# Binder variants against a putative N-acetylmannosamine-6-phosphate 2-epimerase

The target was a putative N-acetylmannosamine-6-phosphate 2-epimerase from Gammaproteobacteria.

Target sequence: MHNWIKKSAANGGLIVSCQPVPDSPLDKPEIVAAMALAAEQAGAVAIRIEGVANLQATRAVVSVPIIGIVKRDLEDSPVRITAYIEDVDALAQAGADIIAIDGTDRPRPVPVETLLARIHHHGLLAMTDCSTPEDGLACQKLGAEIIGTTLSGYTSLKRQKSRIWRW

Starting minibinder sequence: EKVRRQTETVNGESWEIETRLRGDTIRITLTWRRGSERRVLTLRLRFKSAASAARTFDHGPAMQIIPQYQ

This is the structural model for those sequences.
């Protein structure tokens, strides 16, 4: 198993997200993959990609780890990031190294613990997108390897920078 | 002409992503620095019209830096 995340915690580095909005002319697999390749060549240590088709195209051209997500607008939940088991499975099959999910304590169709277990069943690392330190600690207790504050900056948490709490 | 920038500095590395709209073209410039080392990569995206480019730019950033700390 590749242990990149644990080694990266010791050395630092920058992760680049390549996520055009849906329906953008830029949200095409070949364009997303080109953006990801440019980020890798510029020195990114990992690339974050939304969507199965985009991830497949990116997997073909980059060698750094890929963090995969699926974004959906749900009618019954404010959670948008990788809310379903089916999306975990699709990201794993597309070649993700890490799968990120919403890690907040908000109403959702599938509990965080269930999604984390599924990611680990695939032999992958799990990242949780959190809003507060409390969300992060809860996700750490549930076994998430990477805790991001990527939802910070739109809430009352004013740390200004994303922080990885656990490797 | 519109411009968007994100700059992050972590552990002696710095990154800037500049996104620039001019006419029917969006230019994305990635700049990374560590000590005396520097890398600059540029993507140029031409659209069918200036209106299409402007709408795409106004959707928000397509590339963002997520720094990590240890």
């Amino acid at each position: 198993m590749h242990n990149w995340i644990k080694k990266s915690a010791a050395n630092g580095g920058l992760i680049v997200s390549c996520q055009p909005v849906p329906d953008s002319p830029l949200d095409k697999p070949e364009i997303v993959a080109a953006m990801a390749l440019a980020a890798e060549q510029a020195g990114a240590v990992a690339i974050r990609i939304e969507g199965v088709a985009n991830l497949q195209a990116t997997r073909a051209v980059v060698s750094v780890p890929i963090i995969g997500i699926v974004k959906r607008d749900l009618e019954d939940s404010p959670v948008r990031i990788t809310a379903y088991i089916e999306d975990v499975d699709a990201l794993a099959q597309a070649g993700a190294d890490i799968i990120a999910i919403d890690g907040t304590d908000r109403p959702r169709p599938v509990p965080v613990e269930t999604l984390l277990a599924r990611i680990h069943h695939h032999g992958l690392l799990a990242m949780t997108d959190c809003s507060t330190p409390e969300d992060g600690l809860a996700c750490q207790k549930l076994g998430a390897e990477i805790i991001g504050t990527t939802l910070s900056g739109y809430t009352s948490l004013k740390r200004q920078k994303s922080r990885i709490w656990r490797w | 002409e519109k411009v968007r920038r994100q700059t992050e500095t972590v552990n002696g590395e710095s990154w800037e992503i500049e996104t620039r709209l001019r006419g029917d073209t969006i230019r994305i410039t990635l700049t990374w620095r560590r000590g005396s080392e520097r890398r600059v990569l540029t993507l140029r995206l031409r659209f069918k019209s200036a209106a299409s480019a402007a709408r795409t730019f106004d959707h928000g950033p397509a590339m963002q830096i997520i720094p990590q700390y240890q």

All structures and outcomes were computed by a model rather than measured in an assay.

## The binder's fourth strand and helix

With L41F, the binder's affinity was predicted to fall below that of the starting design, which served as the reference until a variant bettered it. L41, on the fourth strand, had rested against target A38, Q41 and A42. The variant could not be placed reliably, so its contacts were unknown. The phenyl ring may have been too bulky to lie so close to the target helix.

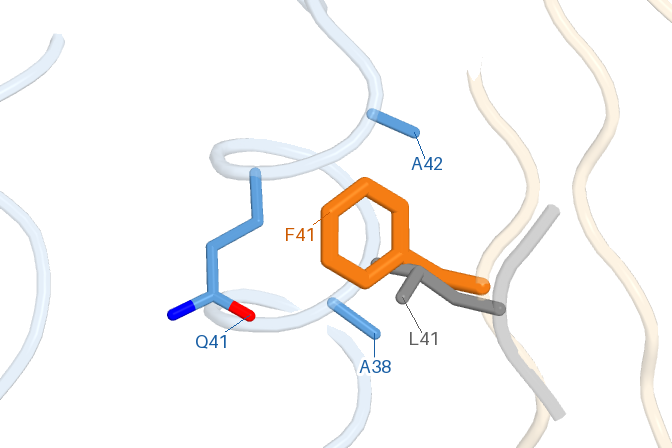
L41F beside target A38, Q41 and A42, with the old side chain in gray, the new one in orange and target residues in blue. Throughout, dashed lines are the polar contacts of just the one model drawn; the text follows the consensus of the predictions, so the two can differ.

The T56L variant's predicted affinity decreased sharply. T56, in the binder's helix, had met target loop residues P25 and L26, and the replacement left no dependable model of the complex. Although leucine is more hydrophobic than threonine, it is also longer and possibly lacked room beside this loop.

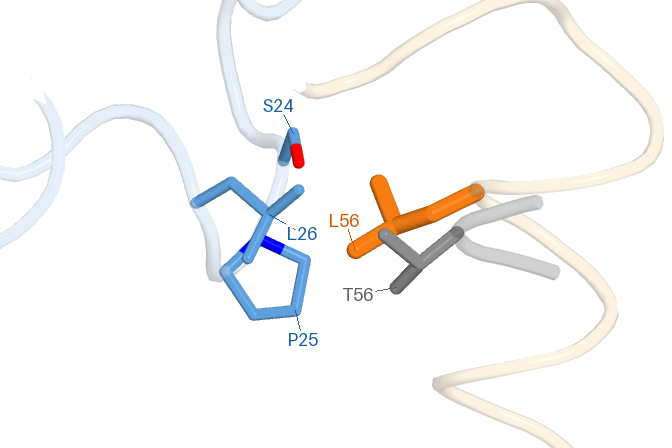
T56L, laid onto the earlier design's pose, near target S24, P25 and L26.

## The binder's fifth strand and the contact with target P25 and L26

With Q68L, modelled binding went up. On the binder's fifth strand, Q68 had formed a hydrogen bond to the backbone of target G13 and touched target I15. L68 instead made a backbone-to-backbone hydrogen bond with G13 and lay against target W165. A nonpolar side chain may have suited that aromatic neighbor while the main chain extended the strand pairing. Binder I66 lost its contact with target S17. Q68L was carried forward in the new reference.

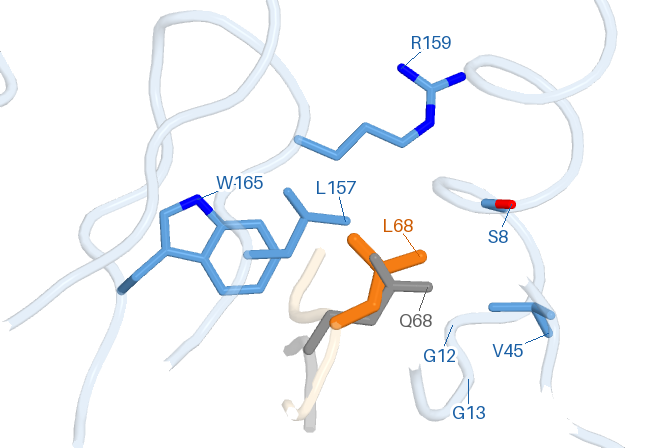
Q68L among target residues including G12, G13 and W165.

The binder bearing Y69S was predicted to underperform the reference. Y69 had leaned on target R163 and W165, whereas serine kept no stable contact with the target. An aromatic ring offers a broad face to both arginine and tryptophan, and its removal probably accounted for the decline.

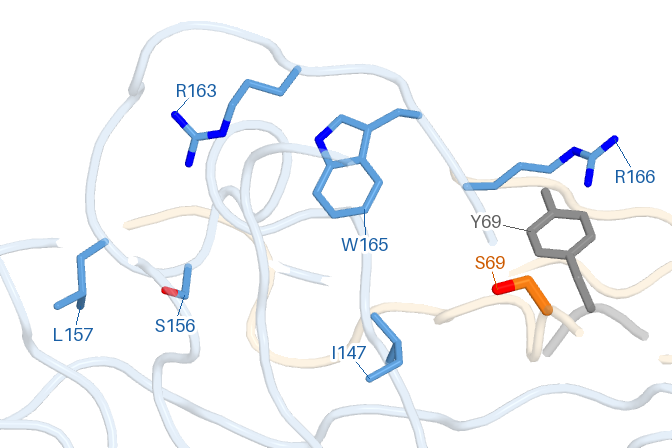
Y69S with nearby target residues, including R163 and W165.

F47D was evaluated, and this binder was expected to bind more weakly than the reference. From a binder loop, F47 had covered target P25 and L26, but aspartate reached only P25. Elsewhere, binder L43 lost target A38 and binder I66 gained target S162. A short, charged side chain was probably a poor partner for the nonpolar proline and leucine.

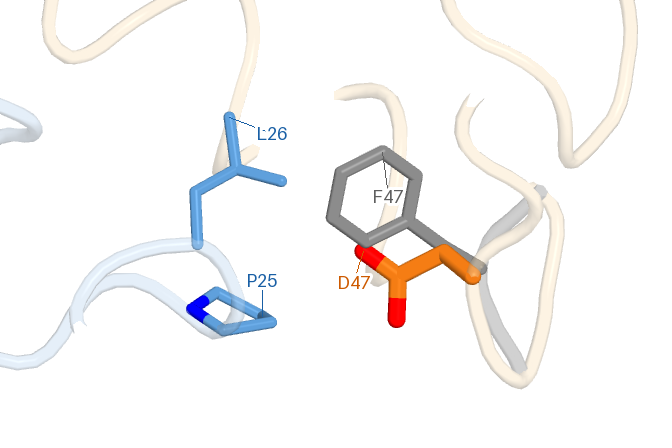
F47D opposite target P25 and L26.

Modelling M63W suggested much poorer binding to the target. M63, on the fifth strand, had fitted against C18 on a target strand and M35 on a target helix. No reliable arrangement emerged for the variant, which was consistent with a space that admitted a slender, flexible chain but not a rigid indole.

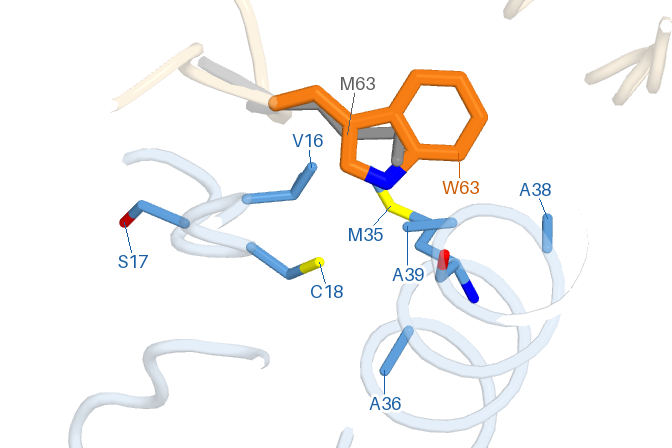
M63W among target residues including V16, C18, M35 and A39.

When the binder carried P67S and Y69G together, its affinity was predicted to fall. Position 67 only grazed the target as either proline or serine, while G69 exchanged the tyrosine's packing against target R163 and W165 for faint contact with I164 and W165. Binder I66 regained target S17, and binder Q70 lost target A9. Removal of the ring was a plausible cause, given Y69S, but the two replacements were not separated.

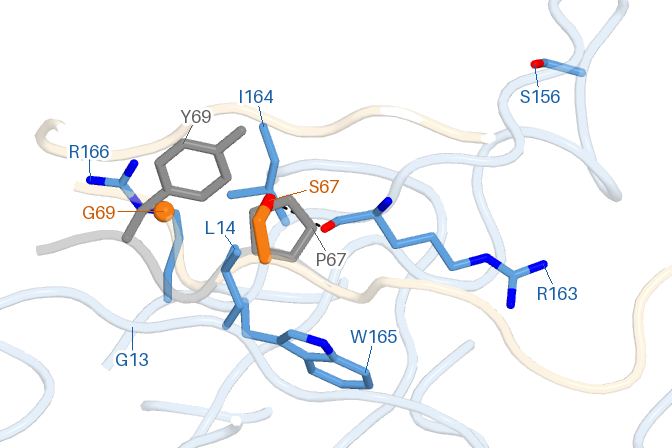
P67S and Y69G near target G13, L14, R163, I164 and W165.

The P67L variant's computed affinity decreased. Proline had only brushed target G13, L14 and W165, whereas leucine lay against L14 and R163 and made a backbone hydrogen bond with target I164. Binder L30 lost target A38. The richer local contacts did not explain the decline, although proline's restraint on the backbone may have been useful here.

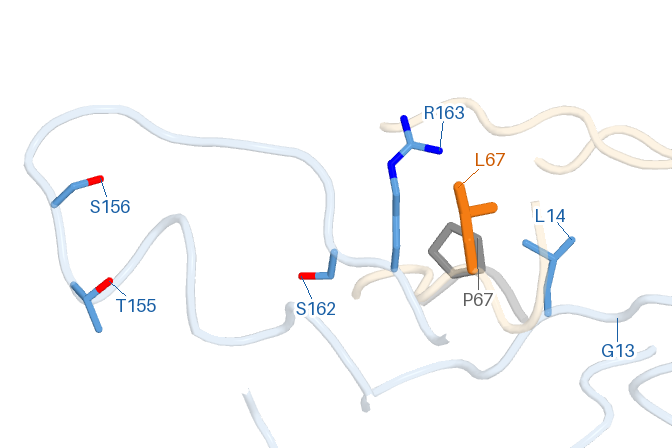
P67L near target residues including G13, L14 and R163.

With Y69P, predicted binding went down. Proline kept the contact with target W165 but met I164 in place of R163. Binder I66 again picked up target S17, and binder Q70 lost target A9. Serine, glycine and proline had all given up the packing against R163, suggesting that position 69 benefited from a side chain large enough to span R163 and W165.

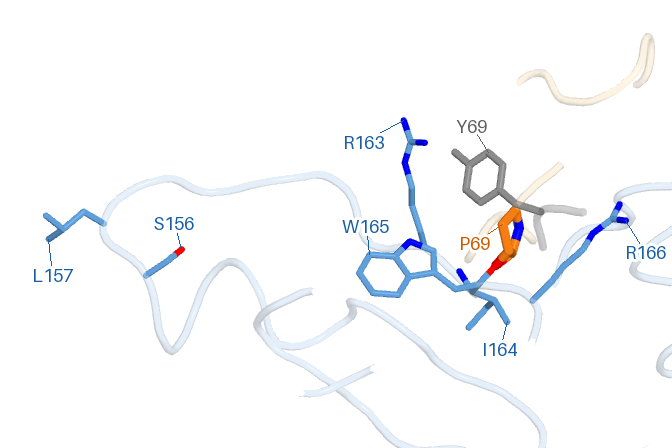
Y69P beside target residues including R163, I164 and W165.

The binder bearing I65E underperformed the reference by a wide margin in the predictions. I65 had contacted target L14 from between binder Q64 and I66, whose backbones paired with the target strand. The variant gave no trustworthy pose. Placing a carboxylate against leucine would carry a desolvation cost, which may have disrupted the pairing.

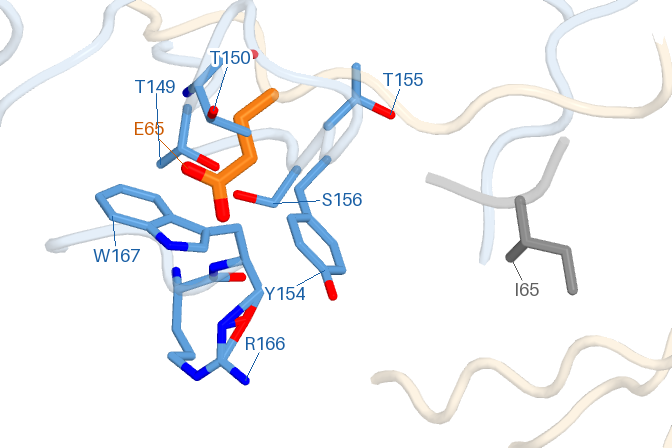
I65E, laid onto the earlier design's pose, with target residues including Y154, T155 and W167.

## The binder's sheet against the target helix and L14

On evaluation, the I28E binder was expected to bind far more weakly than the reference. I28, on the third strand, had made only glancing contact with target M35, and the variant could not be positioned with confidence. So small a contact hardly explained the loss. The isoleucine may instead have supported the binder's own nonpolar packing, where a charge would be poorly tolerated.

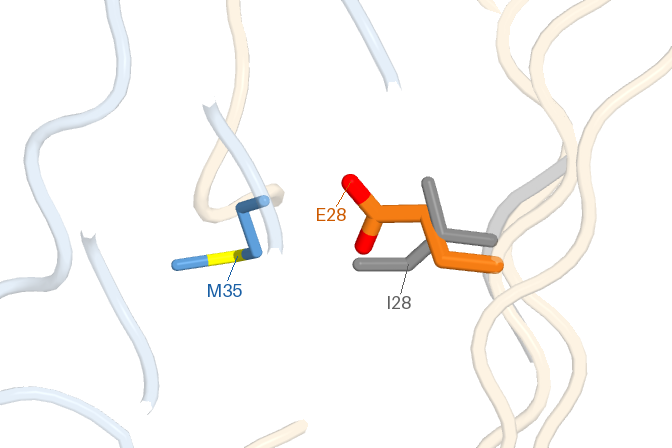
I28E next to target M35.

Modelling S14W with L43W suggested poorer binding. Binder S14 had skimmed target L14, and W14 found no steady partner. W43 met target M35 and A38, as leucine had, but the surrounding contacts shifted. Binder L30 lost target A38, binder A62 lost target M35, and binder M63 moved from target C18 to V16, while binder R39 gained a hydrogen bond to the backbone of target Q41. Crowding by W43 was one possible reading, though neither replacement was tested alone.

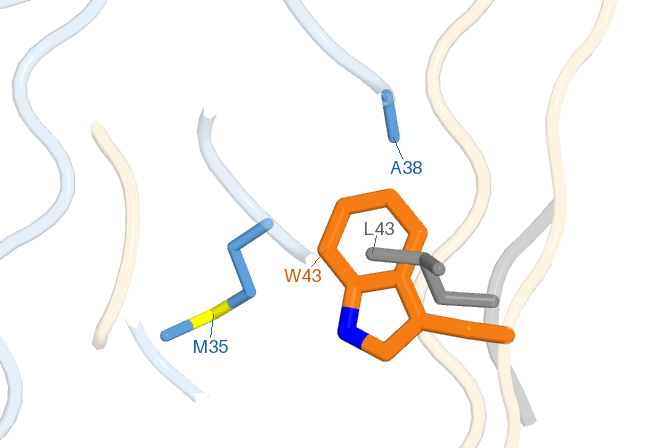
L43W against target M35 and A38.

When the binder carried W32R, its affinity was predicted to rise. W32, on the third strand, had lain at the edge of contact with target A42, and arginine was similarly marginal to A42 and G43. Binder R39 gained a hydrogen bond to the backbone of target Q41, but that bond had also appeared in the preceding variant, so the contacts did not settle the cause. A flexible, polar residue may have suited the end of the target helix better than a bulky ring. W32R joined Q68L in the reference.

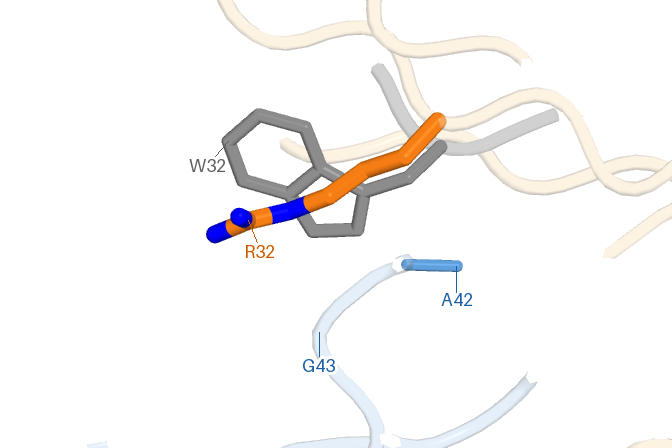
W32R beside target A42 and G43.

The W15A variant's predicted affinity decreased. From the second strand, W15 had spanned target L14, V16, A42, G43 and A44, of which alanine retained only L14. Binder V10 and R32 gained target G13 and L14, respectively, while binder P67 lost L14 and binder Q70 lost a hydrogen bond to the backbone of target A10. A methyl group was probably too short to bridge the target's strand and helix.

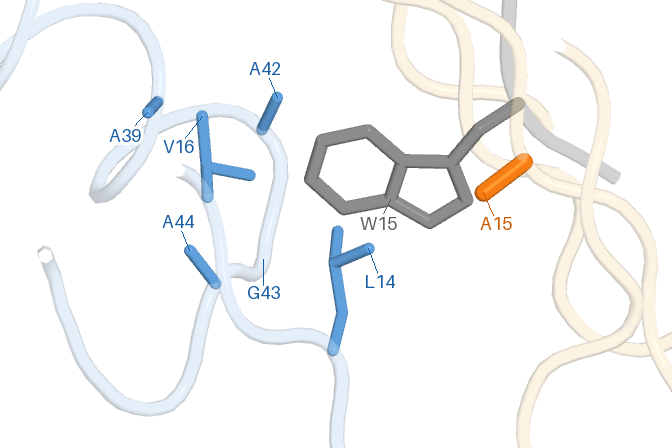
W15A facing target L14, V16, A39, A42, G43 and A44.

## The nonpolar surface around target L26 and M35

With L45F and A62P together, computed binding went up. Binder L45 had touched target L26 alone, and phenylalanine extended to I31 and M35 as well. Binder P62 preserved alanine's backbone hydrogen bond with target Q19 and its contacts with P20 and M35, and added L26. Binder P67 lost target L14, and binder Q70 lost a hydrogen bond to the backbone of target A9. The pair appeared to cover this nonpolar surface more fully, and proline may have stiffened the binder's loop, but neither replacement could be credited separately. Both were carried forward.

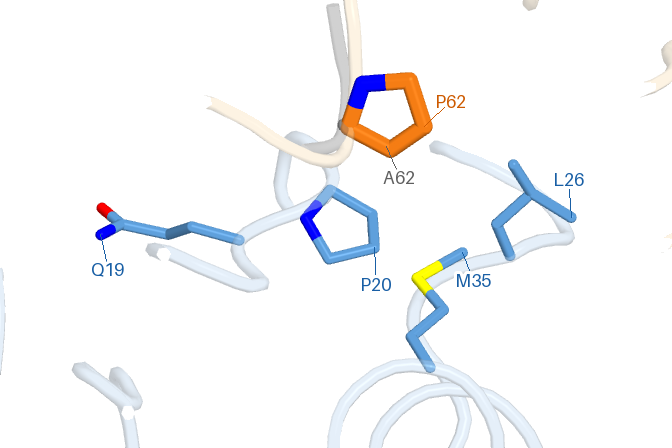
A62P with target Q19, P20, L26 and M35.

The binder bearing L43V and M63L was predicted to fall far short of the reference. L43 had rested on target M35 and A38, whereas the shorter valine scarcely reached A38. L63 kept methionine's contacts with target C18 and M35 and added V16. Binder E8 gained a salt bridge with target K161, binder I66 gained target S162 and I164, and binder Q70 lost target A10. A gap at position 43, an awkward fit of branched leucine at 63, or both could have outweighed the new contacts.

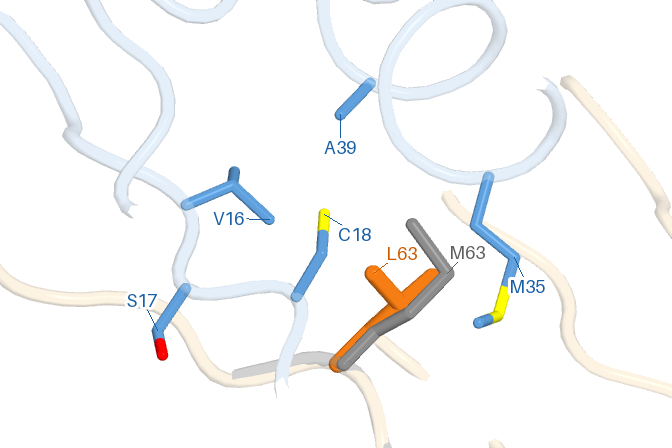
M63L among target V16, S17, C18, M35 and A39.

## The binder's second strand and helix

W15M was evaluated, and this binder was predicted to bind far more strongly than the reference. Methionine kept tryptophan's contacts with target V16 and A42 and gave up L14, G43 and A44. Binder V10 now lay against target L14, and binder R32 against target A42. Taken with W15A, this suggested that position 15 needed enough length to reach V16 and A42, and that a narrow, flexible chain let its neighbors settle closer. W15M entered the reference.

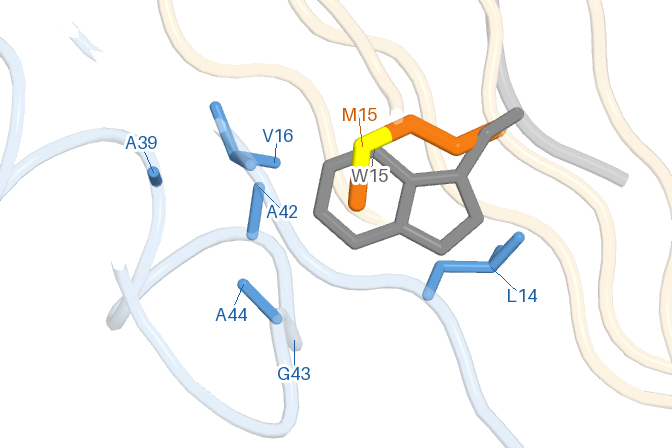
W15M facing target L14, V16, A39, A42, G43 and A44.

Modelling E13F suggested essentially unchanged binding. E13 had already touched target L14, and phenylalanine kept that contact while adding target G43. The site may have been exposed enough to accept either a charged or an aromatic side chain. The reference retained glutamate.

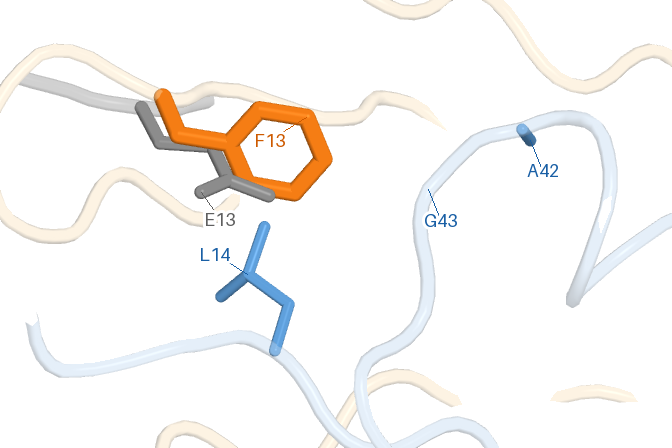
E13F near target L14, A42 and G43.

With H59A, the binder's affinity was expected to hold about steady. H59, in the binder's helix, had met target V21 and S24, and alanine kept only V21. Binder N11 gained a contact with the target's own N11, and binder L41 lost target A38. The imidazole apparently contributed little on balance, and the replacement was not carried forward.

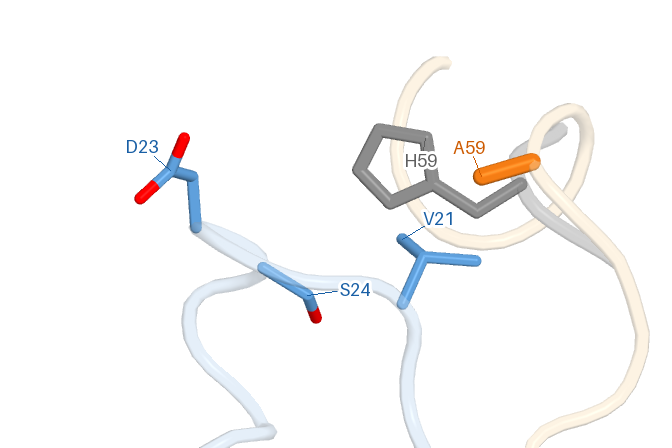
H59A beside target V21, D23 and S24.

## The whole interface

The best design carried W15M, W32R, L45F, A62P and Q68L. It was predicted to bind far better than the starting design, and its interface was modelled with confidence.

Final sequence: EKVRRQTETVNGESMEIETRLRGDTIRITLTRRRGSERRVLTLRFRFKSAASAARTFDHGPPMQIIPLYQ

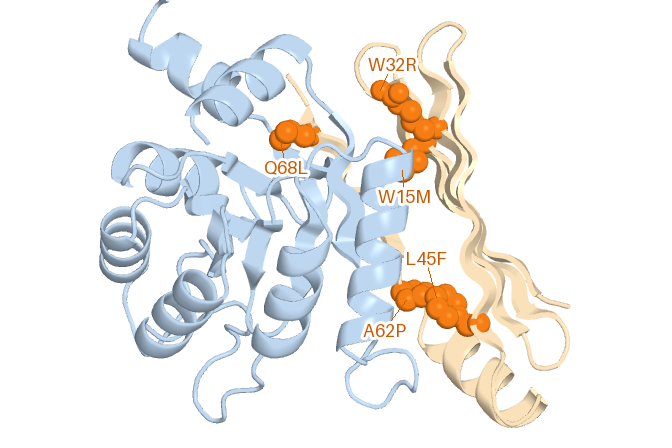
The final complex, with the target in pale blue, the binder in pale orange and side chains that differ from the start as orange spheres.

The predictions favored a binder that combined strand pairing with closely fitted nonpolar side chains. In the final model, the backbones of binder P62, Q64, I66 and L68 bonded to those of target Q19, S17, I15 and G13, respectively, and the backbones of binder P67 and Y69 to that of target Y154. Along this stretch the preferred residues were a flexible methionine at 63, aliphatic side chains at 65 and 68, proline at 67 and tyrosine at 69. Contacts with the target's C-terminal region varied between models, with binder L68 finally lying against target W4, G13, I15 and Y154, so the exact partners there were less certain.

Across the binder's sheet and loops, the predictions favored methionine at 15 against target V16 and A42, arginine over tryptophan at 32, and leucines at 41 and 43 along the target helix. Phenylalanines at 45 and 47, with proline at 62, covered the surface formed by target P25, L26, I31 and M35, although positions 43, 45 and 62 were changed only in paired replacements. Positions 13 and 59 tolerated the replacements tried. The changes to avoid, according to the predictions, were acidic residues at binder positions 28, 47 and 65, added bulk at 41, 56 and 63, and small side chains at 15 and 69.